The C-terminal domain of a peptidase M1 alanyl aminopeptidase from Burkholderiales poses a problem of mixed chemistry. Its binding site, built from helices and an extended stretch near the N-terminus, has greasy side chains interspersed with charged ones. The 67-residue minibinder, made of β-strands and loops, has to cover the former without stranding the latter.

Target sequence: MAVAIEHPAFKMNNPNRVRSVIHAFCLNNPASFHQADGSGYAFCAESVLALDPINPQVAARLARGLDRWRHFAQPYQGHMLSALKQVAACETLSADVKEVVSKALAS

Starting binder: SKYTLRVLPLKSGEYLGILLSENDPDDFHFAKLEENKDGTFNVYFEIDGEDYVLIARAGEVVVIDFN

Predicted structure:
Amino acid sequence: MAVAIEHPAFKMNNPNRVRSVIHAFCLNNPASFHQADGSGYAFCAESVLALDPINPQVAARLARGLDRWRHFAQPYQGHMLSALKQVAACETLSADVKEVVSKALAS
Amino acid sequence: SKYTLRVLPLKSGEYLGILLSENDPDDFHFAKLEENKDGTFNVYFEIDGEDYVLIARAGEVVVIDFN
């Protein structure tokens, strides 16, 4: 259940209070996204699926991170393909995400 | 600028922190999450070069208005 509330955000005065939370930043960071064990790609696929019912356009933008999978060496290529197949297997996929994933798989 | 902040549970048991604009699908920001023992999250994000923090729970929708 989503609850809409208005909430003030606070400017950070002390960055040392920030603790490591790996996964959200891997979507912004090439070195963290392209992990040899495929964990960044799997996180991306799950994020796409979670966002798709909320904001299909943003979900589609994330899915585009997997478009060029054929251009990567193994083991990256295989893991990127697996992530695309994971997204594609969703039967309730939005048109936006479906278009991106279908094109990536057909390339 | 008006955003909705979400802390989304993933099937893996991991979480995605994200700020979504109501008006611009190109205007979204990933948030760094730090889970607290009481089940809340410290949510860290950067907008226009400024760092912010707030506390949220998974499934909560937090409206952030930068007027």
């Amino acid at each position: 259940m989503a609850v809409a509330i208005e909430h003030p955000a606070f400017k950070m005065n002390n960055p040392n209070r920030v603790r490591s939370v790996i996964h959200a930043f891997c979507l912004n960071n090439p070195a963290s996204f392209h992990q040899a064990d495929g964990s960044g790609y799997a996180f991306c696929a799950e994020s796409v699926l979670a966002l798709d019912p909320i904001n299909p356009q943003v979900a589609a933008r994330l899915a585009r991170g997997l478009d060029r999978w054929r251009h990567f060496a193994q083991p990256y290529q295989g893991h990127m393909l697996s992530a695309l197949k994971q997204v594609a297997a969703c039967e309730t996929l939005s048109a936006d995400v479906k278009e991106v994933v279908s094109k990536a798989l057909a390339s | 600028s008006k955003y909705t902040l979400r802390v989304l549970p993933l099937k893996s048991g991991e979480y995605l922190g994200i700020l979504l604009s109501e008006n611009d699908p190109d205007d979204f920001h990933f948030a760094k999450l730090e889970e607290n023992k009481d089940g809340t999250f410290n949510v860290y994000f950067e907008i226009d070069g400024e760092d912010y923090v707030l506390i949220a729970r998974a499934g909560e929708v937090v409206v952030i208005d930068f007027n």

Nothing here was made or tested in a laboratory; all structures and binding effects are predictions. Each round makes two substitutions in the template, the best binder so far, and is ranked against it.

## Round 1

Isoleucine in place of Leu20, with threonine in place of Val61, ranks lower. On strand 2, Ile20 keeps leucine's contact with target Val58 and adds Asn55, while Thr61 loses a faint touch on the target's N-terminus. The binder shifts, but the contacts offer no clear cause for the decline. The starting design remains the template.

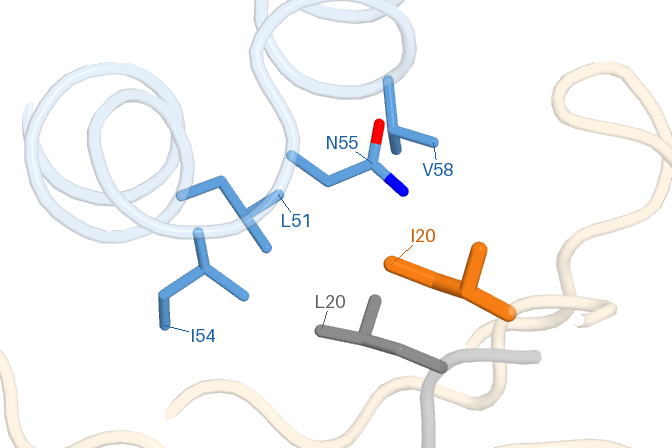
Isoleucine (orange) in place of Leu20 (gray), with target Leu51, Ile54, Asn55 and Val58 in blue. In every panel, a dashed line is a polar contact in that particular model; the text follows the consensus of the predictions, so the two can differ.

## Round 2

Proline in place of Lys11 and alanine in place of Lys32 rank higher, and both are carried forward. The pose adjusts, with Pro11 resting against target Glu46, which lysine only grazed. Ala32, on strand 4, gives up contact with target Val18, Val21 and Phe25. Removing a charge from that greasy patch may help, as may stiffening the loop with proline.

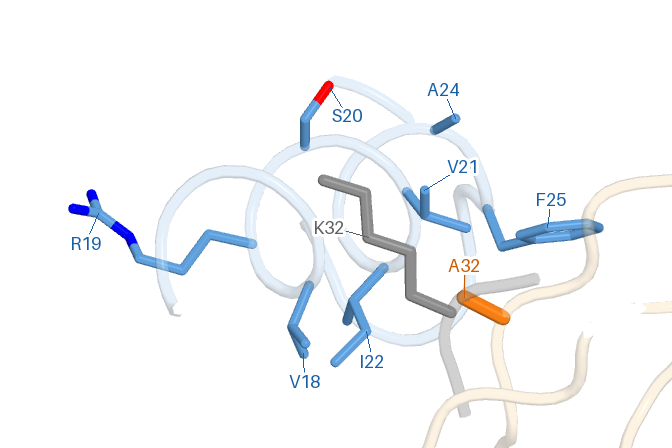
Alanine in place of Lys32, near target Val18, Val21, Ile22 and Phe25.

## Round 3

With histidine in place of Leu16 and serine in place of Ala32, the design ranks far lower and is dropped. No reliable pose emerges. Leu16 lay against target Phe43, Ser47 and Leu51, whereas Ala32 had no lasting contact, so the polar ring at 16 is the likelier cause.

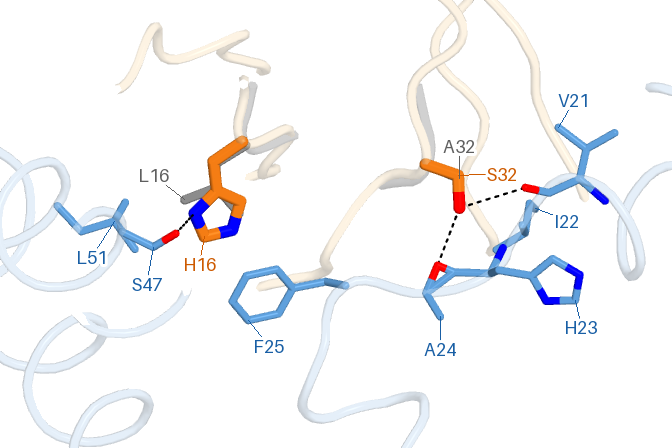
Histidine in place of Leu16 and serine in place of Ala32, with target Val21, Phe25, Ser47 and Leu51.

## Round 4

Valine in place of Ala32, together with arginine in place of Val53, ranks higher and gives the new template. As the binder resettles, Val32 reaches target Phe25, plausibly restoring nonpolar contact without lysine's charge. On strand 6, Val53 only skimmed target Pro8, Ala9 and Phe10, and Arg53 finds no stable partner in this model, leaving its contribution unclear.

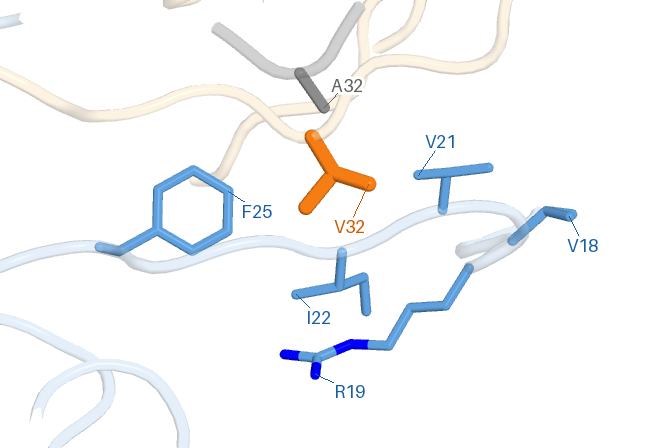
Valine in place of Ala32, near target Val21, Ile22 and Phe25.

## Round 5

Arginine in place of Asp26 and phenylalanine in place of Asp51 rank lower; neither is kept. Asp51 had no consistent contact, but in the shifted pose Phe51 forms a backbone hydrogen bond with target Met12 and lies against Met12, Pro15, Val18, Arg19 and Ile22. Meanwhile, the loop's salt bridge from Asp26 to target Arg61 gives way to two positive side chains that hardly meet. That loss may outweigh the added packing.

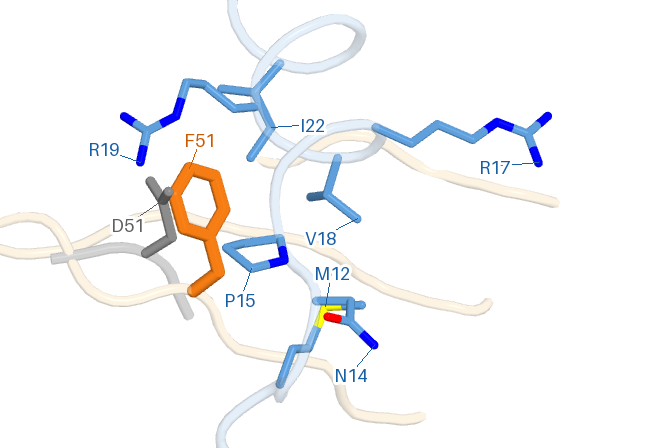
Phenylalanine in place of Asp51, with target Met12, Pro15, Val18, Arg19 and Ile22.

## Round 6

The ranking is essentially unchanged by arginine in place of Glu14 and alanine in place of Val32, so the template stands. On strand 2, Arg14 keeps glutamate's contact with target Phe43 but loses its hydrogen bond to His23. The binder moves so that Ala32 meets target Val21 and Ile22 instead of Phe25, which binder Leu16 picks up. These exchanges may roughly cancel.

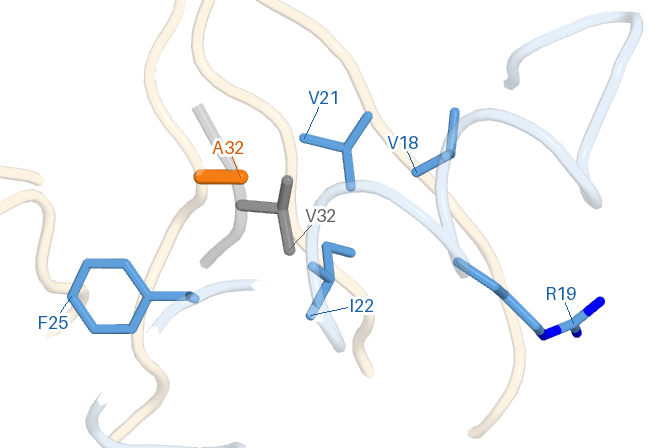
Alanine in place of Val32, near target Val21, Ile22 and Phe25.

## Round 7

Tyrosine in place of Arg6, paired with glycine in place of Leu20, ranks far lower and is discarded. On strand 1, Tyr6 adds target Leu51 to the existing Ile54 contact. Gly20, however, leaves target Val58 behind, and binder Leu16 slips off Leu51 as the pose changes. Glycine probably opens a gap and may also loosen the strand.

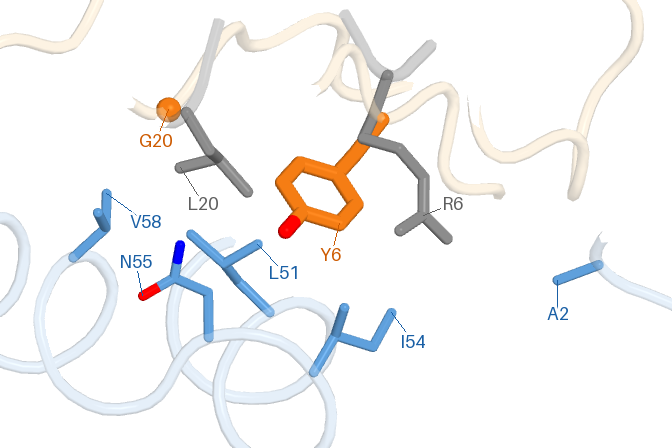
Tyrosine in place of Arg6 and glycine in place of Leu20, with target Leu51, Ile54 and Val58.

## Round 8

A design with glutamine in place of Arg6 and tyrosine in place of Arg53 ranks lower, leaving the template as it is. Gln6 only brushes target Ile54, perhaps lacking the reach of arginine's long stem. The repositioned binder gains contact between Tyr53 and target Met12, and a salt bridge from Glu50 to target Lys11, apparently without making up the difference.

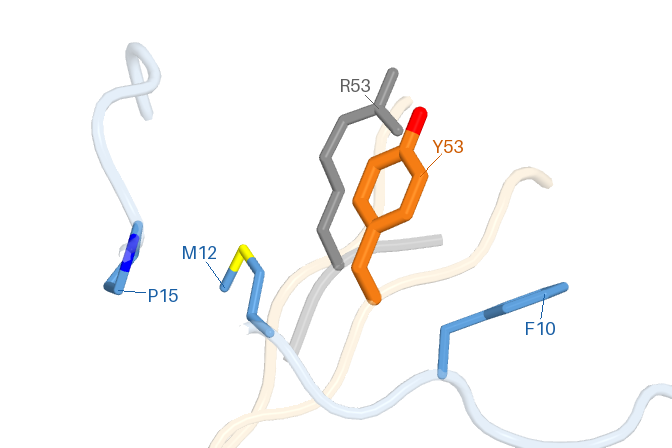
Tyrosine in place of Arg53, near target Phe10, Met12 and Pro15.

## Round 9

Arginine in place of Glu14 and phenylalanine in place of Asp51 rank higher, and both enter the template. Arg14 again keeps target Phe43 and forfeits the His23 hydrogen bond. Phe51, unlike the aspartate, pairs its backbone with target Met12 and covers Met12, Pro15, Arg19 and Ile22. In the new pose, binder Val32 reaches target Ile22, Tyr44 meets target Met12, and Glu34 forms a salt bridge with target Arg17.

Nonpolar packing at 51 is a plausible source of the gain. If so, the charge reversal at 26 probably masked it in round 5.

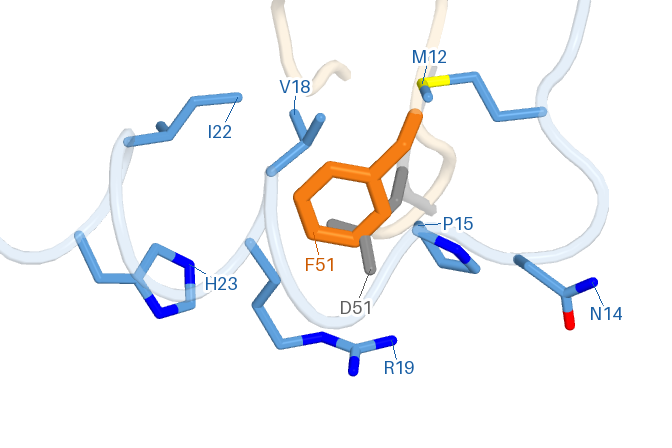
Phenylalanine in place of Asp51, with target Met12, Pro15, Arg19 and Ile22.

## Round 10

Putting isoleucine in place of Arg6 and isoleucine in place of Phe28 ranks far lower, and the pair is set aside. Ile6 loses target Ile54. On strand 3, Phe28 spanned target Val58, Arg61 and Leu62; Ile28 packs only with Val58, though it makes a backbone hydrogen bond to Arg61. Both replacements seem too short to cover the same surface.

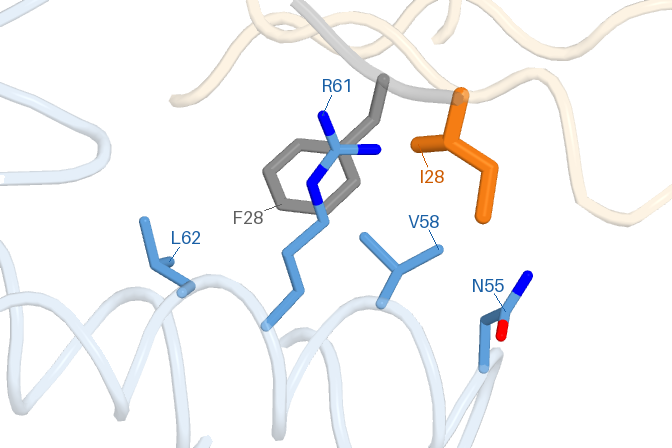
Isoleucine in place of Phe28, with target Val58, Arg61 and Leu62.

## Round 11

Methionine in place of Phe30 and lysine in place of Val63 rank lower and are not retained. Met30, on strand 3, keeps target Leu27 and gains Cys26 but loses Phe25 and Leu62. Lys63 turns a glancing contact with target His7 into backbone hydrogen bonds with Ile5 and His7. Those bonds may not compensate for losing a broad, rigid ring.

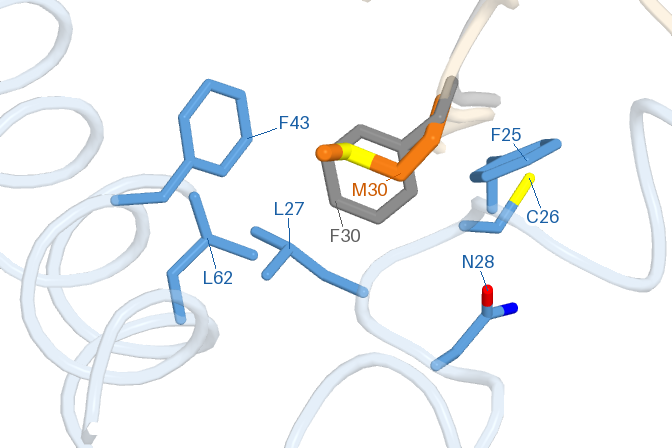
Methionine in place of Phe30, with target Phe25, Cys26, Leu27 and Leu62.

## Round 12

Asparagine in place of Tyr15 and valine in place of Phe51 rank about level with the template, which stays. Either residue at 15 merely grazes target Phe43. Val51 preserves the backbone bond to target Met12 and most of the packing, exchanging Ile22 for Val18. Binder Glu46 gains a salt bridge to target Arg19 as Glu34 loses its bridge to Arg17. Position 51 appears not to require an aromatic ring.

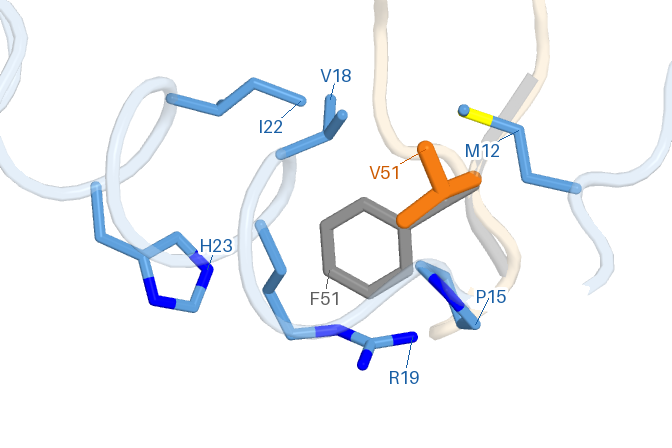
Valine in place of Phe51, with target Met12, Pro15, Val18, Arg19 and Ile22.

## Round 13

Phenylalanine in place of Leu20 and leucine in place of Phe28 rank far lower, so the template is unchanged. Both original residues met target Val58, with Phe28 extending to Arg61 and Leu62. After the swap, the complex cannot be modelled with confidence. Composition is identical, which suggests that the placement of the ring matters.

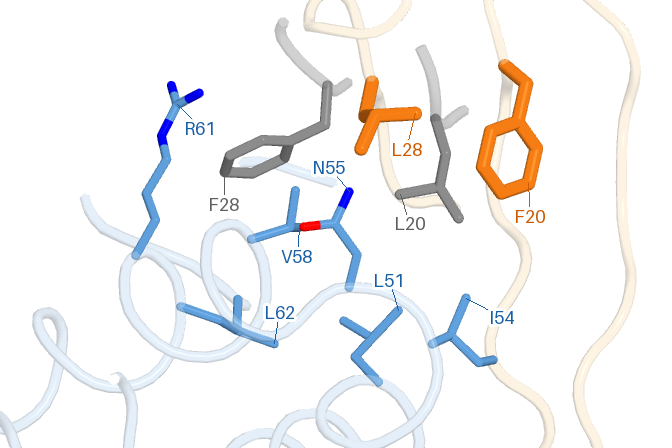
Phenylalanine in place of Leu20 and leucine in place of Phe28, with target Val58, Arg61 and Leu62.

## Round 14

The combination of histidine in place of Leu10 and serine in place of Arg53 ranks far lower and goes no further. Ser53 retains what Arg53 does in the current template: a backbone bond to target Phe10 and contact with Met12. On strand 1, His10 keeps target Phe43 and Glu46 and adds hydrogen bonds to Ser47. But binder Leu8 loses target Ala50, and Ser12 loses its hydrogen bonds to target Glu46, suggesting that histidine disturbs its neighbors.

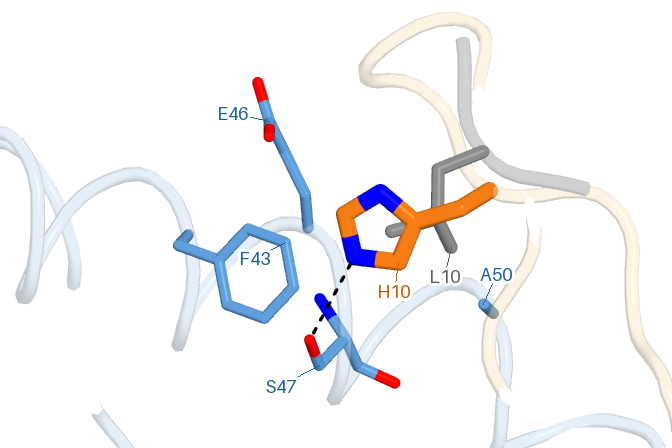
Histidine in place of Leu10, with target Phe43, Glu46, Ser47 and Ala50.

## Round 15

Glutamate in place of Pro25, with leucine in place of Tyr44, ranks far lower and is rejected. Glu25 keeps target Gln57 but loses Arg61 despite their opposite charges. On strand 5, Leu44 holds target Met12 but misses Val18. Binder Glu34 and Glu46 also lose their links to target Arg17 and His23. A floppier loop and a smaller hydrophobic side chain could both contribute.

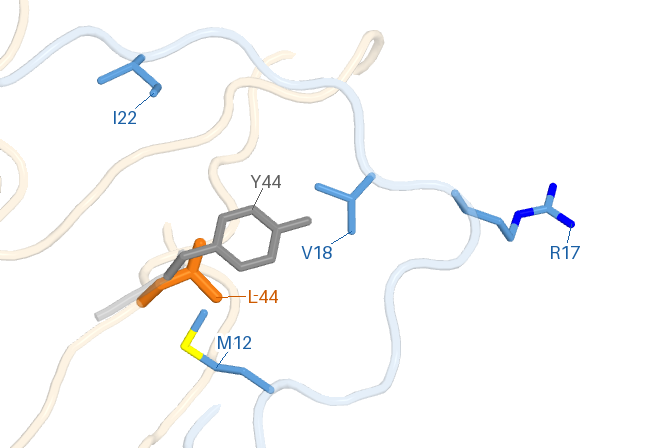
Leucine in place of Tyr44, with target Met12, Arg17, Val18 and Ile22.

## Round 16

Restoring glutamate in place of Arg14 while putting isoleucine in place of Phe30 ranks lower; the template holds. Glu14 touches target His23 as well as Phe43. Ile30 keeps target Leu27 and gains Asn28, including a backbone hydrogen bond, but gives up Phe25 and Leu62, as methionine did. The binder shifts, and Val32 leaves target Ile22. The missing ring is again a reasonable suspect.

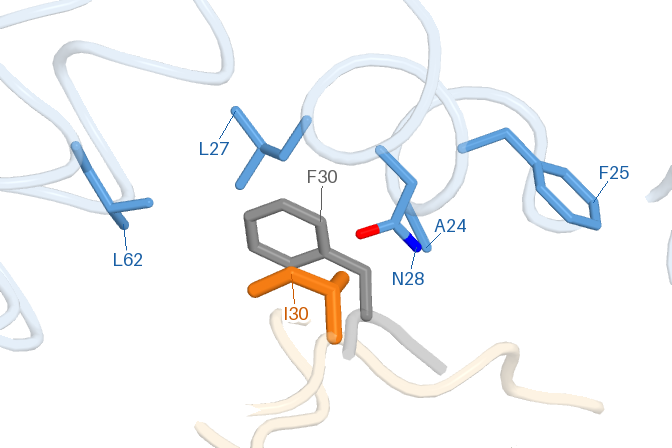
Isoleucine in place of Phe30, with target Phe25, Leu27, Asn28 and Leu62.

## Round 17

Isoleucine in place of Leu20 and phenylalanine in place of Ile64 rank lower and are left behind. Ile20 once more adds target Asn55 to Val58. Phe64, which meets target Ala9, replaces a light touch on His7, and binder Glu34 loses target Arg17. Both designs with Ile20 fall back, hinting that its branching fits less well, although neither tests it alone.

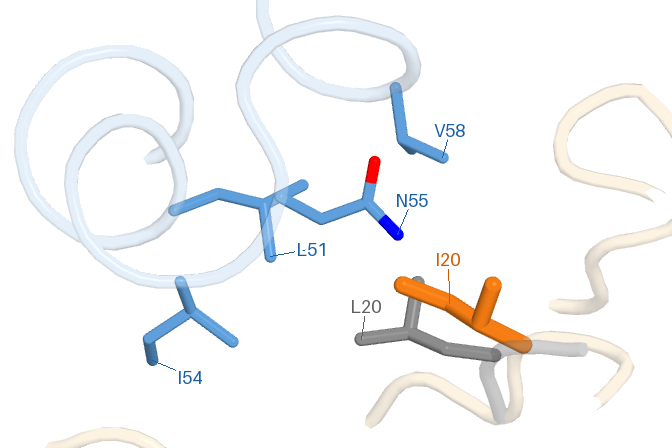
Isoleucine in place of Leu20, with target Leu51, Ile54, Asn55 and Val58.

## Round 18

With asparagine in place of Arg14 and lysine in place of Leu54, the binder ranks lower and does not replace the template. Asn14 still meets target Phe43, but Lys54 loses target Ala9 and only skims Met1. The pose changes: binder Phe51 picks up target Ile5, His7 and Pro8, while Val32 and Tyr44 lose target Ile22 and Val18. Leu54 may help keep strand 6 aligned with the target.

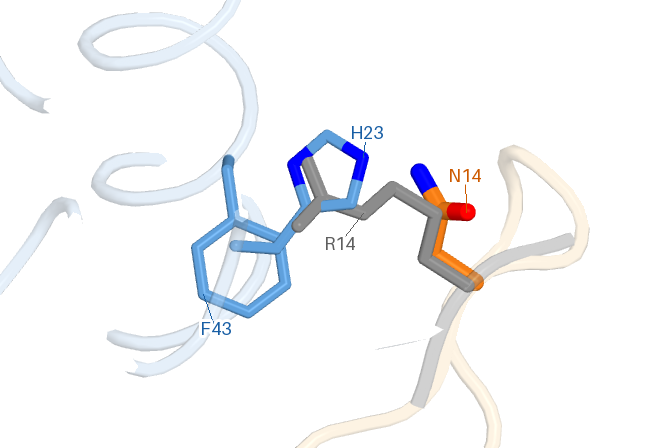
Asparagine in place of Arg14, with target His23 and Phe43 and the old binder overlaid on the new pose.

## Round 19

Arginine in place of Leu10 and arginine in place of Glu34 rank lower, and neither is adopted. Arg10 keeps target Phe43 and Glu46 and forms a salt bridge with the latter, though binder Arg14 loses Phe43. On strand 4, Arg34 replaces a salt bridge to target Arg17 with a like-charge encounter, which may cancel any benefit.

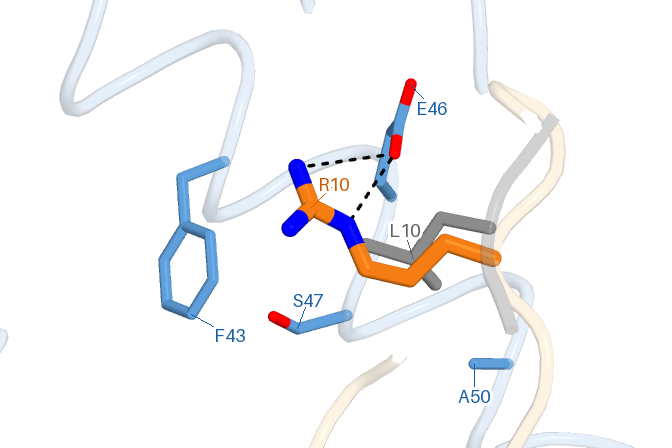
Arginine in place of Leu10, with target Phe43, Glu46, Ser47 and Ala50.

## What the predictions favor

The best design is the template from round 9, which ranks far higher than the start and has a confidently predicted interface. It carries Pro11, Arg14, Val32, Phe51 and Arg53, none of which was introduced alone.

Final binder: SKYTLRVLPLPSGRYLGILLSENDPDDFHFAVLEENKDGTFNVYFEIDGEFYRLIARAGEVVVIDFN

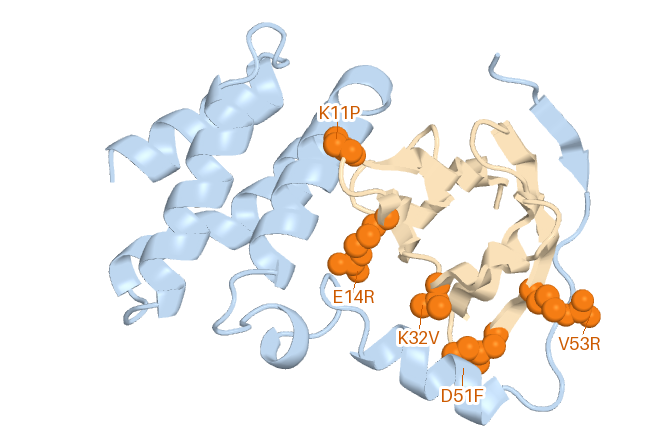
The final complex, with the target pale blue, the binder pale orange and side chains that differ from the start as orange spheres.

The predictions favor a broad nonpolar face. Binder Leu8, Leu10, Leu16, Ile18 and Leu20 cover the target from Phe43 to Val58, with Arg6's long stem against target Ile54. Aromatic rings are preferred at binder 28 and 30, around target Leu62, and Tyr44 spans target Met12 and Val18. Small nonpolar residues suit position 32, near target Val21 and Ile22. Position 51 accepts phenylalanine or valine, and the backbone at 51 and 53 pairs with target Met12 and Phe10.

Around that face, the models favor keeping binder Asp26 opposite target Arg61, Glu34 opposite target Arg17, and Ser12 hydrogen-bonded to target Glu46. With the caution that every substitution had a partner, they argue against positive charge at 26 or 34, histidine at 10 or 16, glycine or other reshaping at 20, and trading the rings at 28, 30 or 44 for aliphatic side chains, even when a new hydrogen bond appears.